# Changing a nanobody against the UPF0102 protein COB46_09095

The target, UPF0102 protein COB46_09095 from a Rhodospirillaceae bacterium (possibly one domain of it): MTVSGRAKTSTKKRAQQRGRWAEVLARTMLKLKGHKILAKNYKTKVGEIDIITRKNNVIGFVEVKARRSEREAAEAISQHQKSRIERTAEHFMVHQPEHQNCDMRFDVALVTGPVSIHILYDAWRP

The starting binder, a 113-residue nanobody: QVQLQESGGGLVQAGGSLRLSCAASGNISSIYLMGWYRQAPGKEREFVAAILWDGPTSYADSVKGRFTISRDNAKNTVYLQMNSLKPEDTAVYYCASRLKSYWGQGTQVTVSS

Modelled complex:
């Protein structure tokens, strides 16, 4: 029991740290590519979005996928999760009149290692 | 597929009022945020007002206090009440669901001085 409990705690800690690092890496890469970060960990009662960005007249709603391998990172976002992200994006837009003329885009940041990141722009359309 | 149909445009004197309607049909369960946009000749399209189906609204500064967006969920219709109209409000008005890129064909509003 002690070893099992310790292993559970260590695995959860590693997943949390990997998730936090993946989000930092994703935001850093987006900034380097010229995006302004408008929000991080944007939460509403209908859902949450990891990163919201702006570049030119496009608002990017970014989901960060942090996995140990490319195979795990390639897993598709479920239709349920896409729907929640989409509703959350519309909540963001209704409260941001200065951005209402911008186009909306749904992106994925794939993080498979400490410096392994790929931004999939326009990863799905609603 | 969703179809959006605007109505209610026309010619009105400055200081007057108009109410625009936007009726939605088709797969309307996919519509959550609706907006009104306008485009004057030679100008870029600009945001006017938006409403979530559950109530929250927003307005461009240029129309705040004069225009009111509202909705009738039973009729799948969104309205734009335009009061205290000015000549600079003259434009083609479009309703839209921006998330899925559904746009109406537009209705002309002309405000004479």
């Amino acid at each position: 029991m002690t070893v099992s409990g310790r292993a559970k705690t260590s695995t959860k800690k590693r997943a949390q740290q990997r998730g936090r690092w993946a989000e930092v890496l994703a935001r850093t890469m987006l900034k380097l590519k010229g995006h302004k970060i408008l929000a991080k960990n944007y939460k509403t009662k209908v859902g949450e979005i990891d990163i919201i960005t702006r570049k030119n007249n496009v608002i990017g709603f970014v989901e960060v996928k942090a996995r140990r391998s490319e195979r795990e990172a390639a897993e598709a976002i479920s239709q349920h999760q896409k729907s929640r992200i989409e509703r959350t994006a519309e909540h963001f837009m209704v409260h941001q009149p200065e951005h209402q003329n911008c186009d909306m885009r749904f992106d994925v940041a794939l993080v498979t290692g400490p410096v392994s990141i790929h931004i999939l722009y326009d990863a799905w359309r609603p | 597929q969703v179809q959006l149909q605007e109505s209610g445009g026309g010619l009105v004197q400055a200081g007057g009022s108009l109410r625009l309607s936007c009726a939605a049909s088709g797969n309307i369960s996919s519509i959550y945020l609706m907006g009104w946009y306008r485009q004057a000749p030679g100008k870029e399209r600009e945001f006017v007002a938006a409403i979530l189906w559950d109530g929250p609204t927003s307005y461009a500064d240029s129309v705040k206090g004069r225009f009111t967006i509202s909705r009738d969920n039973a009729k799948n219709t969104v309205y734009l009440q335009m009061n205290s109209l000015k000549p600079e409000d003259t434009a083609v008005y479009y309703c839209a669901s921006r998330l899925k890129s559904y746009w109406g064909q537009g209705t002309q509003v002309t405000v004479s001085s």

The site ran along a helical stretch of the target from E86 to Q100, and included strand residues D103, M104 and F106 and loop residues such as N101, C102 and P126. The nanobody met it with all three CDR loops and framework residues Y37 and F47. Numbering is sequential along each chain and follows no antibody scheme.

All structures and binding effects were computed, not measured. Each trial changed the parent sequence, meaning the best binder so far, and was compared with it.

## Trial 1: A50G+L52G

The predicted binding call for A50G+L52G was much weaker than the parent sequence. In CDR2, L52 had packed against target E90, H91 and V94, whereas glycine only grazed E90 and V94. Position 50 lost its faint contacts too. Removing side chains probably left the helix poorly covered.

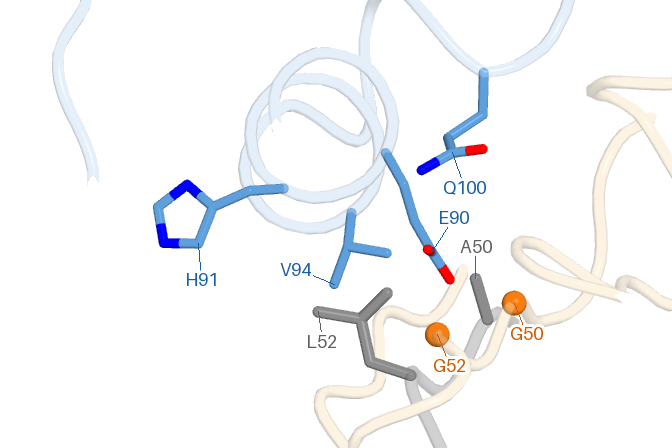
A50G+L52G beside target E90, H91, V94 and Q100, with old side chains gray, new ones orange and target residues blue. These views use one predicted model apiece and draw its polar contacts as dashes; the text counts only contacts that most of the models share.

## Trial 2: L33F+T57S

Predicted affinity increased following L33F+T57S. In CDR1, F33 gave up leucine's backbone hydrogen bond to target E90, but kept its packing on E90 and V94 and also reached Q100. Position 57 in CDR2 still only brushed V94. The broader ring may have helped, though neither change was tested alone. The pair was carried forward.

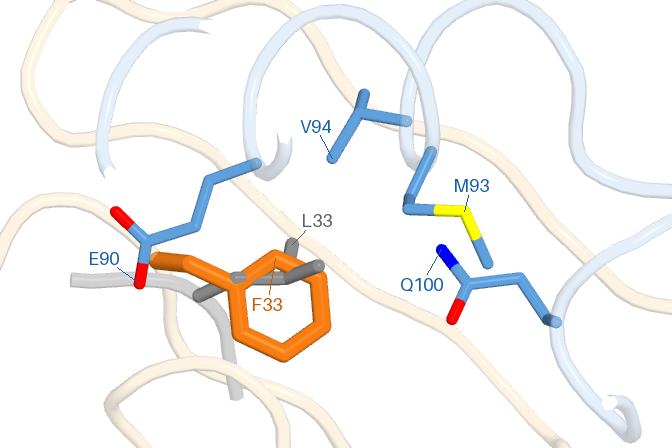
L33F beside target E90, M93, V94 and Q100.

## Trial 3: Y32F+R98G

The modelled interaction of Y32F+R98G lost much strength. In CDR1, F32 kept tyrosine's contacts with target R87 and E90 but lost V46 and H91. In CDR3, glycine removed the salt bridge that R98 had made with target E86. Either loss could have mattered.

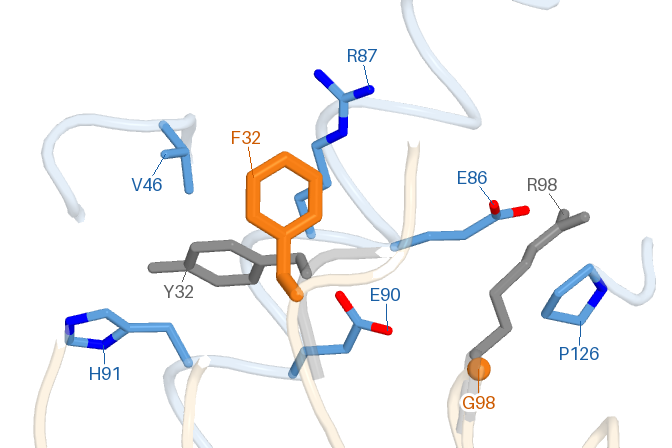
Y32F+R98G beside target V46, E86, R87, E90, H91 and P126.

## Trial 4: P56G

Binding-wise, P56G was predicted to be impaired. Proline in CDR2 had rested against target H95, while glycine made only glancing contact with H95 and V94. Lost packing and a more flexible loop were both plausible causes.

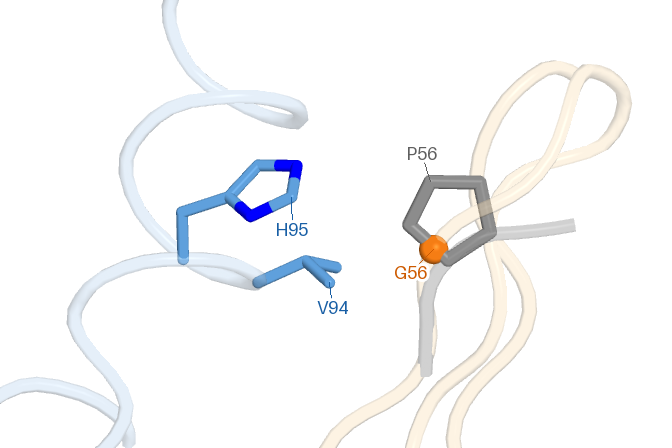
P56G beside target V94 and H95.

## Trial 5: A50F+L99T

All told, A50F+L99T was expected to bind far more weakly, although its placement on the target was too uncertain to assign contacts. In the parent sequence, L99 of CDR3 had nestled among target E86, A89, E90, M104 and F106. Shorter, polar threonine might have suited that partly hydrophobic patch poorly, or phenylalanine might have crowded position 50.

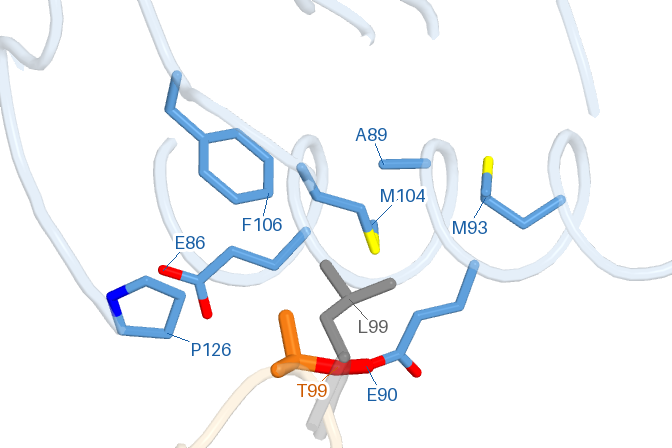
L99T beside target residues including A89, E90, M104 and F106.

## Trial 6: A50S+P56D

Predicted affinity after A50S+P56D was sharply reduced. Yet S50 gained a hydrogen bond to target Q100, and D56 gained one to target H95 while still packing against it. The contacts did not explain the loss. Polar groups pay to shed water on binding, and these bonds may not have covered that cost.

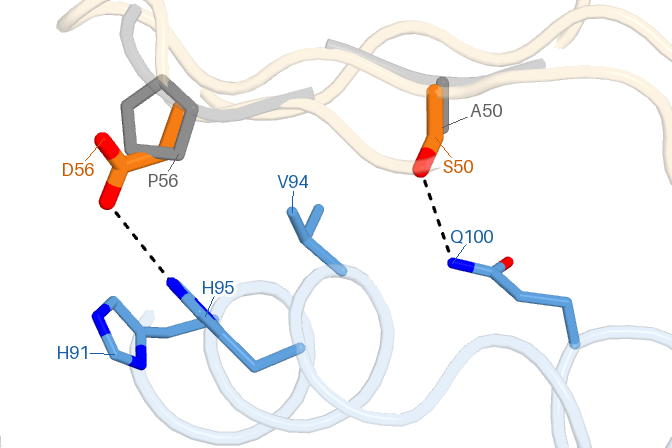
A50S+P56D beside target H91, V94, H95 and Q100.

## Trial 7: L52F+S101P

For L52F+S101P, the computed call was much weaker binding, with no reliable model of the complex. Phenylalanine might not have fitted leucine's place against target E90, H91 and V94. Alternatively, proline might have distorted the end of CDR3, where serine had only skimmed target P126.

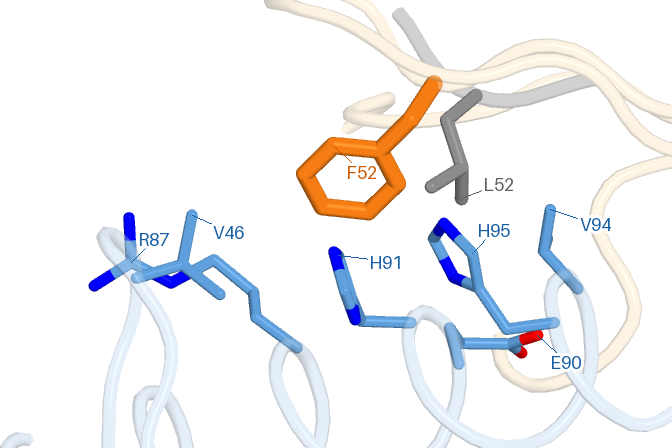
L52F beside target residues including E90, H91 and V94.

## Trial 8: S57V

Computed affinity decreased following S57V. Serine and valine both made only marginal contact with target V94, so the contacts offered no explanation. An effect on the shape of CDR2 was possible.

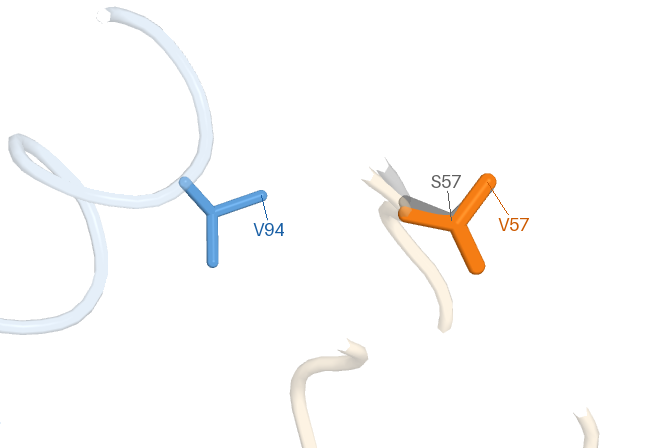
S57V beside target V94.

## Trial 9: R98L

The R98L interaction was predicted to lose strength. Leucine traded the salt bridge with target E86 for packing against E90, M93 and M104. The binder's Y37 and F47 also lost their hydrogen bonds to target Q100 and N101. The new packing apparently did not make up for these polar losses.

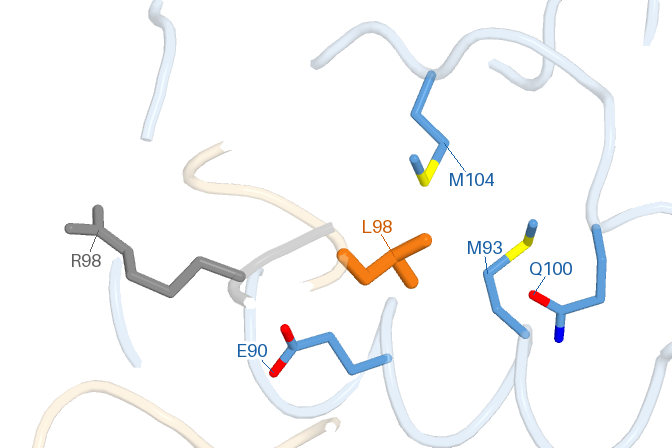
R98L, with the old binder laid onto the new pose, beside target E90, M93, Q100 and M104.

## Trial 10: S30K+S57A

In binding terms, S30K+S57A was predicted to be severely impaired. Position 30 in CDR1 had no stable contact before or after, and position 57 stayed at the fringe of target V94. Elsewhere, binder Y37, L52 and S58 lost contacts with target Q100, E90 and P97, respectively, suggesting an indirect effect.

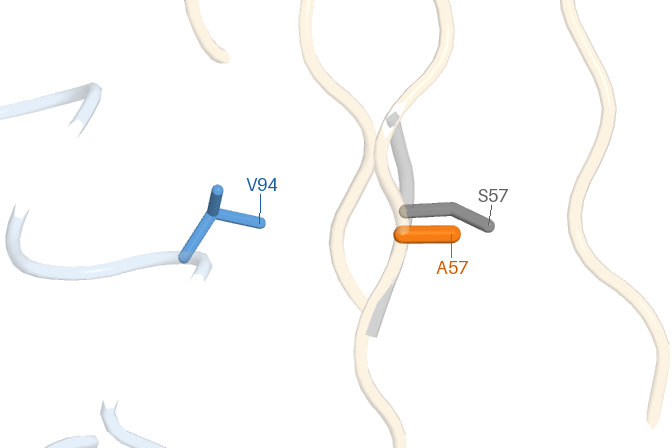
S57A beside target V94.

## Trial 11: S29T+A50Y

Overall, S29T+A50Y bound far more weakly in the prediction. T29 in CDR1 lost serine's backbone hydrogen bond to target R87. Y50 packed against target V94 and hydrogen-bonded to the backbone of M93 and V94, but binder F33 lost V94 and Y37 lost its bond to target Q100. The large ring may have displaced useful neighbors.

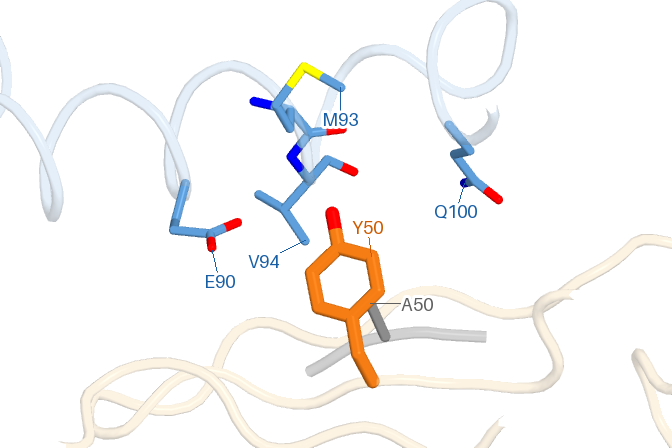
A50Y beside target E90, M93, V94 and Q100.

## Trial 12: F33L+K100G

Expected affinity after F33L+K100G was about unchanged. L33 regained its backbone bond to target E90 and stopped touching Q100. Glycine in CDR3 gave up lysine's packing on target M104 and its hydrogen bonds to the backbone of Q100 and C102. New contacts from binder Y37 and F47 may have compensated. The parent sequence was kept.

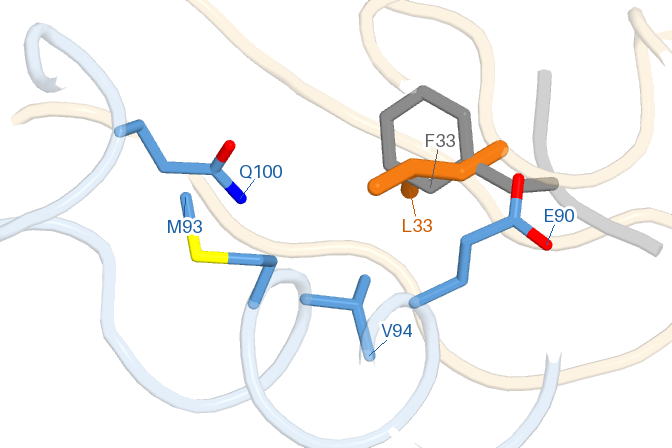
F33L beside target E90, M93, V94 and Q100.

## Trial 13: L52T+S101I

The modelled verdict on L52T+S101I was much weaker binding. Threonine held on to target V94 but lost leucine's contacts with E90 and H91, and binder S58 stopped packing on V94. I101 gained packing against target P126, which apparently could not offset the thinner coverage of the helix.

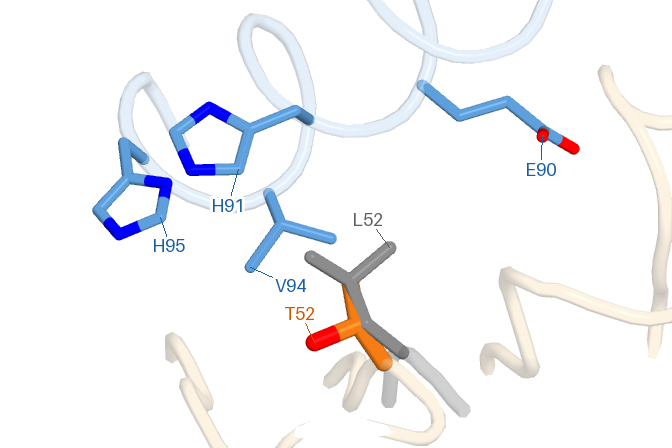
L52T beside target E90, H91, V94 and H95.

## Trial 14: R98H+K100R

Following R98H+K100R, predicted affinity increased. H98 gave up the salt bridge to target E86 and made a backbone hydrogen bond to E90, so that bridge appeared dispensable in this pairing. Like lysine, R100 bonded to the backbone of target Q100 and C102 and lay against M104. Its guanidinium group may have suited those carbonyls better, but neither change could be credited alone. Both entered the parent sequence.

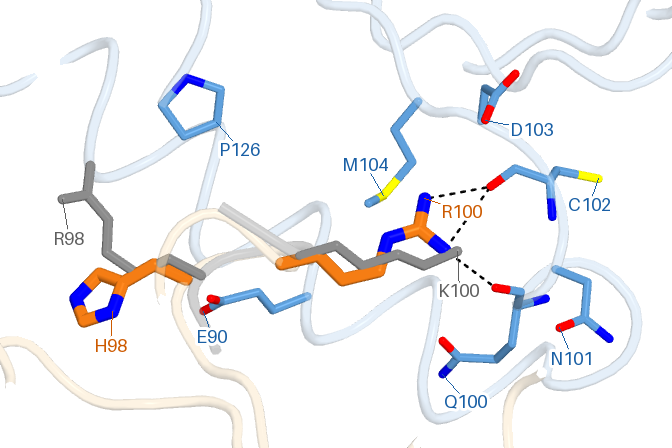
R98H+K100R beside target residues including E90, Q100, C102 and M104.

## Trial 15: S30G+F33L

The computed interaction of S30G+F33L lost strength. Position 30 still only grazed target R87, and L33 packed on E90 and V94 as phenylalanine had. Contacts shifted elsewhere: binder S29, Y32 and Y37 lost ties to target R87, H91 and Q100, while S58 and H98 gained hydrogen bonds. CDR1 may have sat less well.

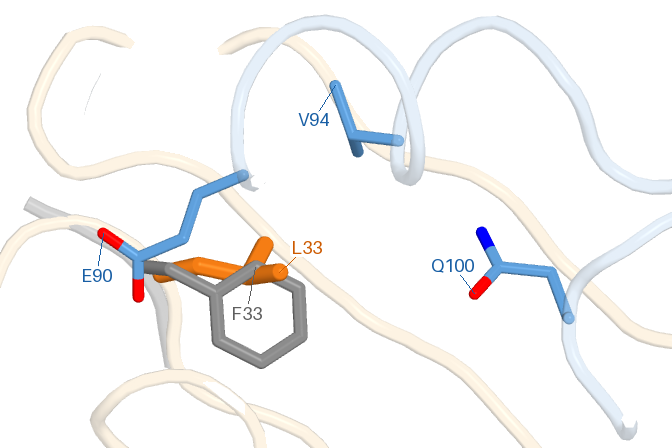
F33L beside target E90, V94 and Q100.

## Trial 16: P56F

Binding-wise, P56F was predicted to be improved. Proline had packed only on target H95, whereas phenylalanine covered both H95 and V94. Binder A50 also settled against V94. An aromatic face plausibly suited the adjacent histidine ring and hydrophobic valine. This change was carried forward.

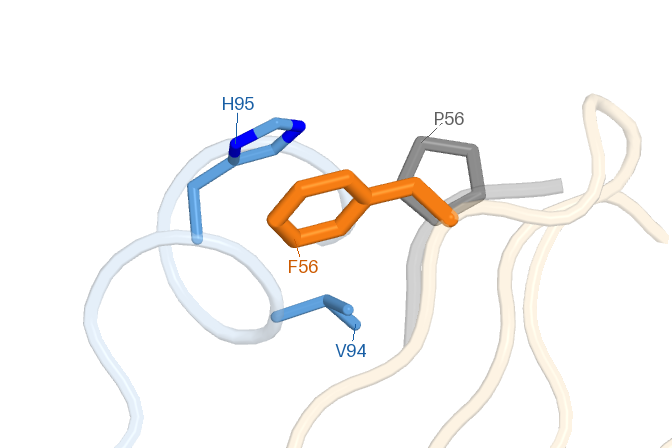
P56F beside target V94 and H95.

## Trial 17: F56L+S57K

All told, F56L+S57K was expected to bind much more weakly. L56 still packed on target V94 and H95, and K57 remained peripheral. Binder D54 gained a salt bridge with target K45, while A50 lost its packing on V94. The contacts could not distinguish the loss of the aromatic ring from an effect of the lysine.

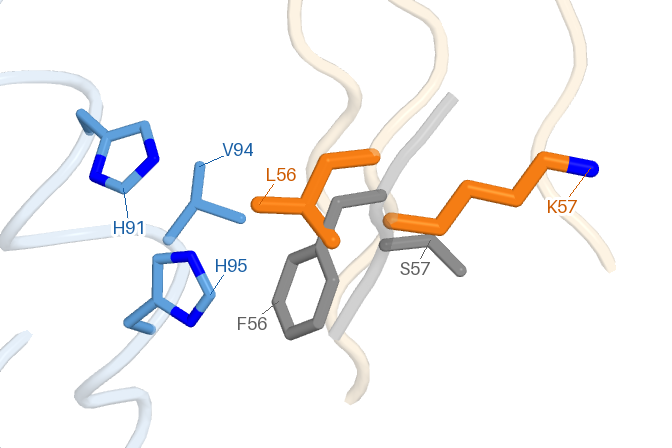
F56L+S57K beside target H91, V94 and H95.

## Trial 18: S58R+L99I

Modelled affinity after S58R+L99I was greatly reduced. In CDR2, R58 kept serine's contacts with target V94 and P97 and added a hydrogen bond to Q100, but binder Y37 and R100 lost their own bonds to that residue. I99 kept most of leucine's contacts but missed target A89. Competition around Q100, a poorer fit at 99, or both could have been responsible.

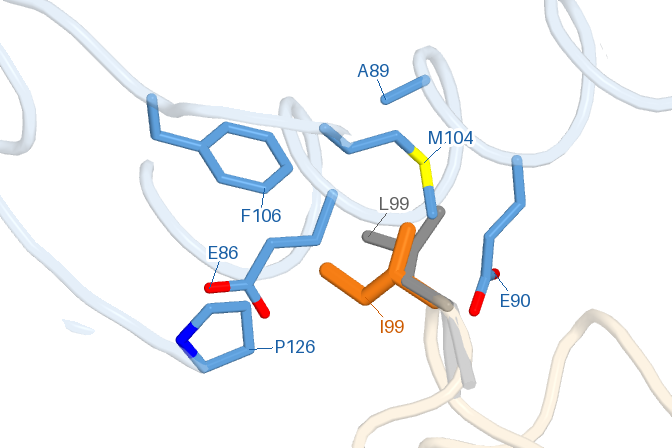
L99I beside target E86, A89, E90, M104, F106 and P126.

## Trial 19: L52T

For L52T alone, the predicted call was much weaker binding. Threonine again kept only target V94, losing E90 and H91, and binder A50 and S58 no longer packed on V94. This change was therefore enough for a large predicted loss, probably because threonine lacked leucine's reach and nonpolar surface.

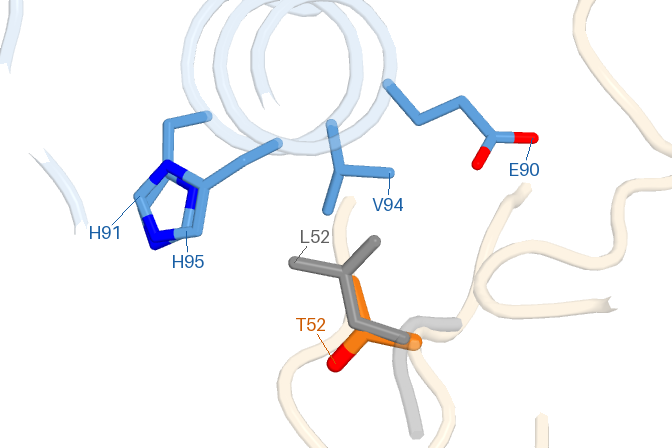
L52T beside target E90, H91, V94 and H95.

## The resulting design

The best design came from trial 16 and carried L33F+P56F+T57S+R98H+K100R. It was predicted to bind far better than the starting nanobody, with a confidently modelled interface.

Its sequence: QVQLQESGGGLVQAGGSLRLSCAASGNISSIYFMGWYRQAPGKEREFVAAILWDGFSSYADSVKGRFTISRDNAKNTVYLQMNSLKPEDTAVYYCASHLRSYWGQGTQVTVSS

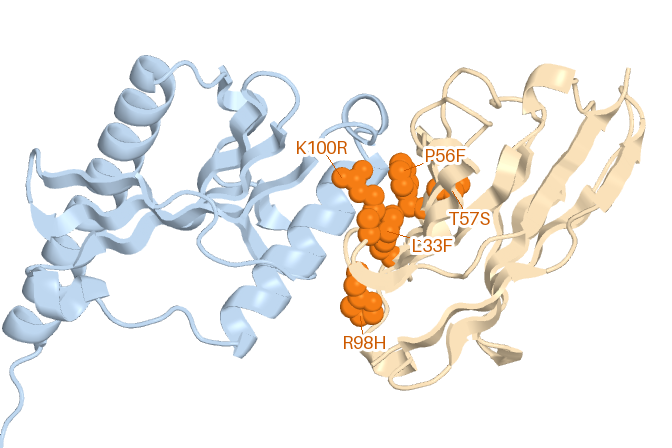
The whole final complex, with the target pale blue, the binder pale orange and side chains that differ from the start as orange spheres.

## What this target wants from a binder

The predictions favored hydrophobic and aromatic coverage of the target helix at E90, H91, V94 and H95. Binder L52 and F56 had the clearest support, from single changes, with Y32 and F33 packing alongside. L99 covered the neighboring patch of target A89, M104 and F106, and both variants replacing it fared much worse, though each carried a second change.

Polar contacts bordered this core. Binder Y37 and F47 hydrogen-bonded to target Q100 and N101, S58 to the V94 backbone, and R100 to the backbone of Q100 and C102. H98 was favored together with R100, although the side chain at 100 could be removed without predicted cost in one pairing. Alanine at 50 and serine at 57 were never bettered once in place, but most alternatives were tested in pairs.

The predictions argued against shortening L52, glycine at 56, valine at 57 and leucine at 98. They also gave reason for caution with bulky residues at 50 and 58, where added hydrogen bonds came with the loss of neighboring contacts.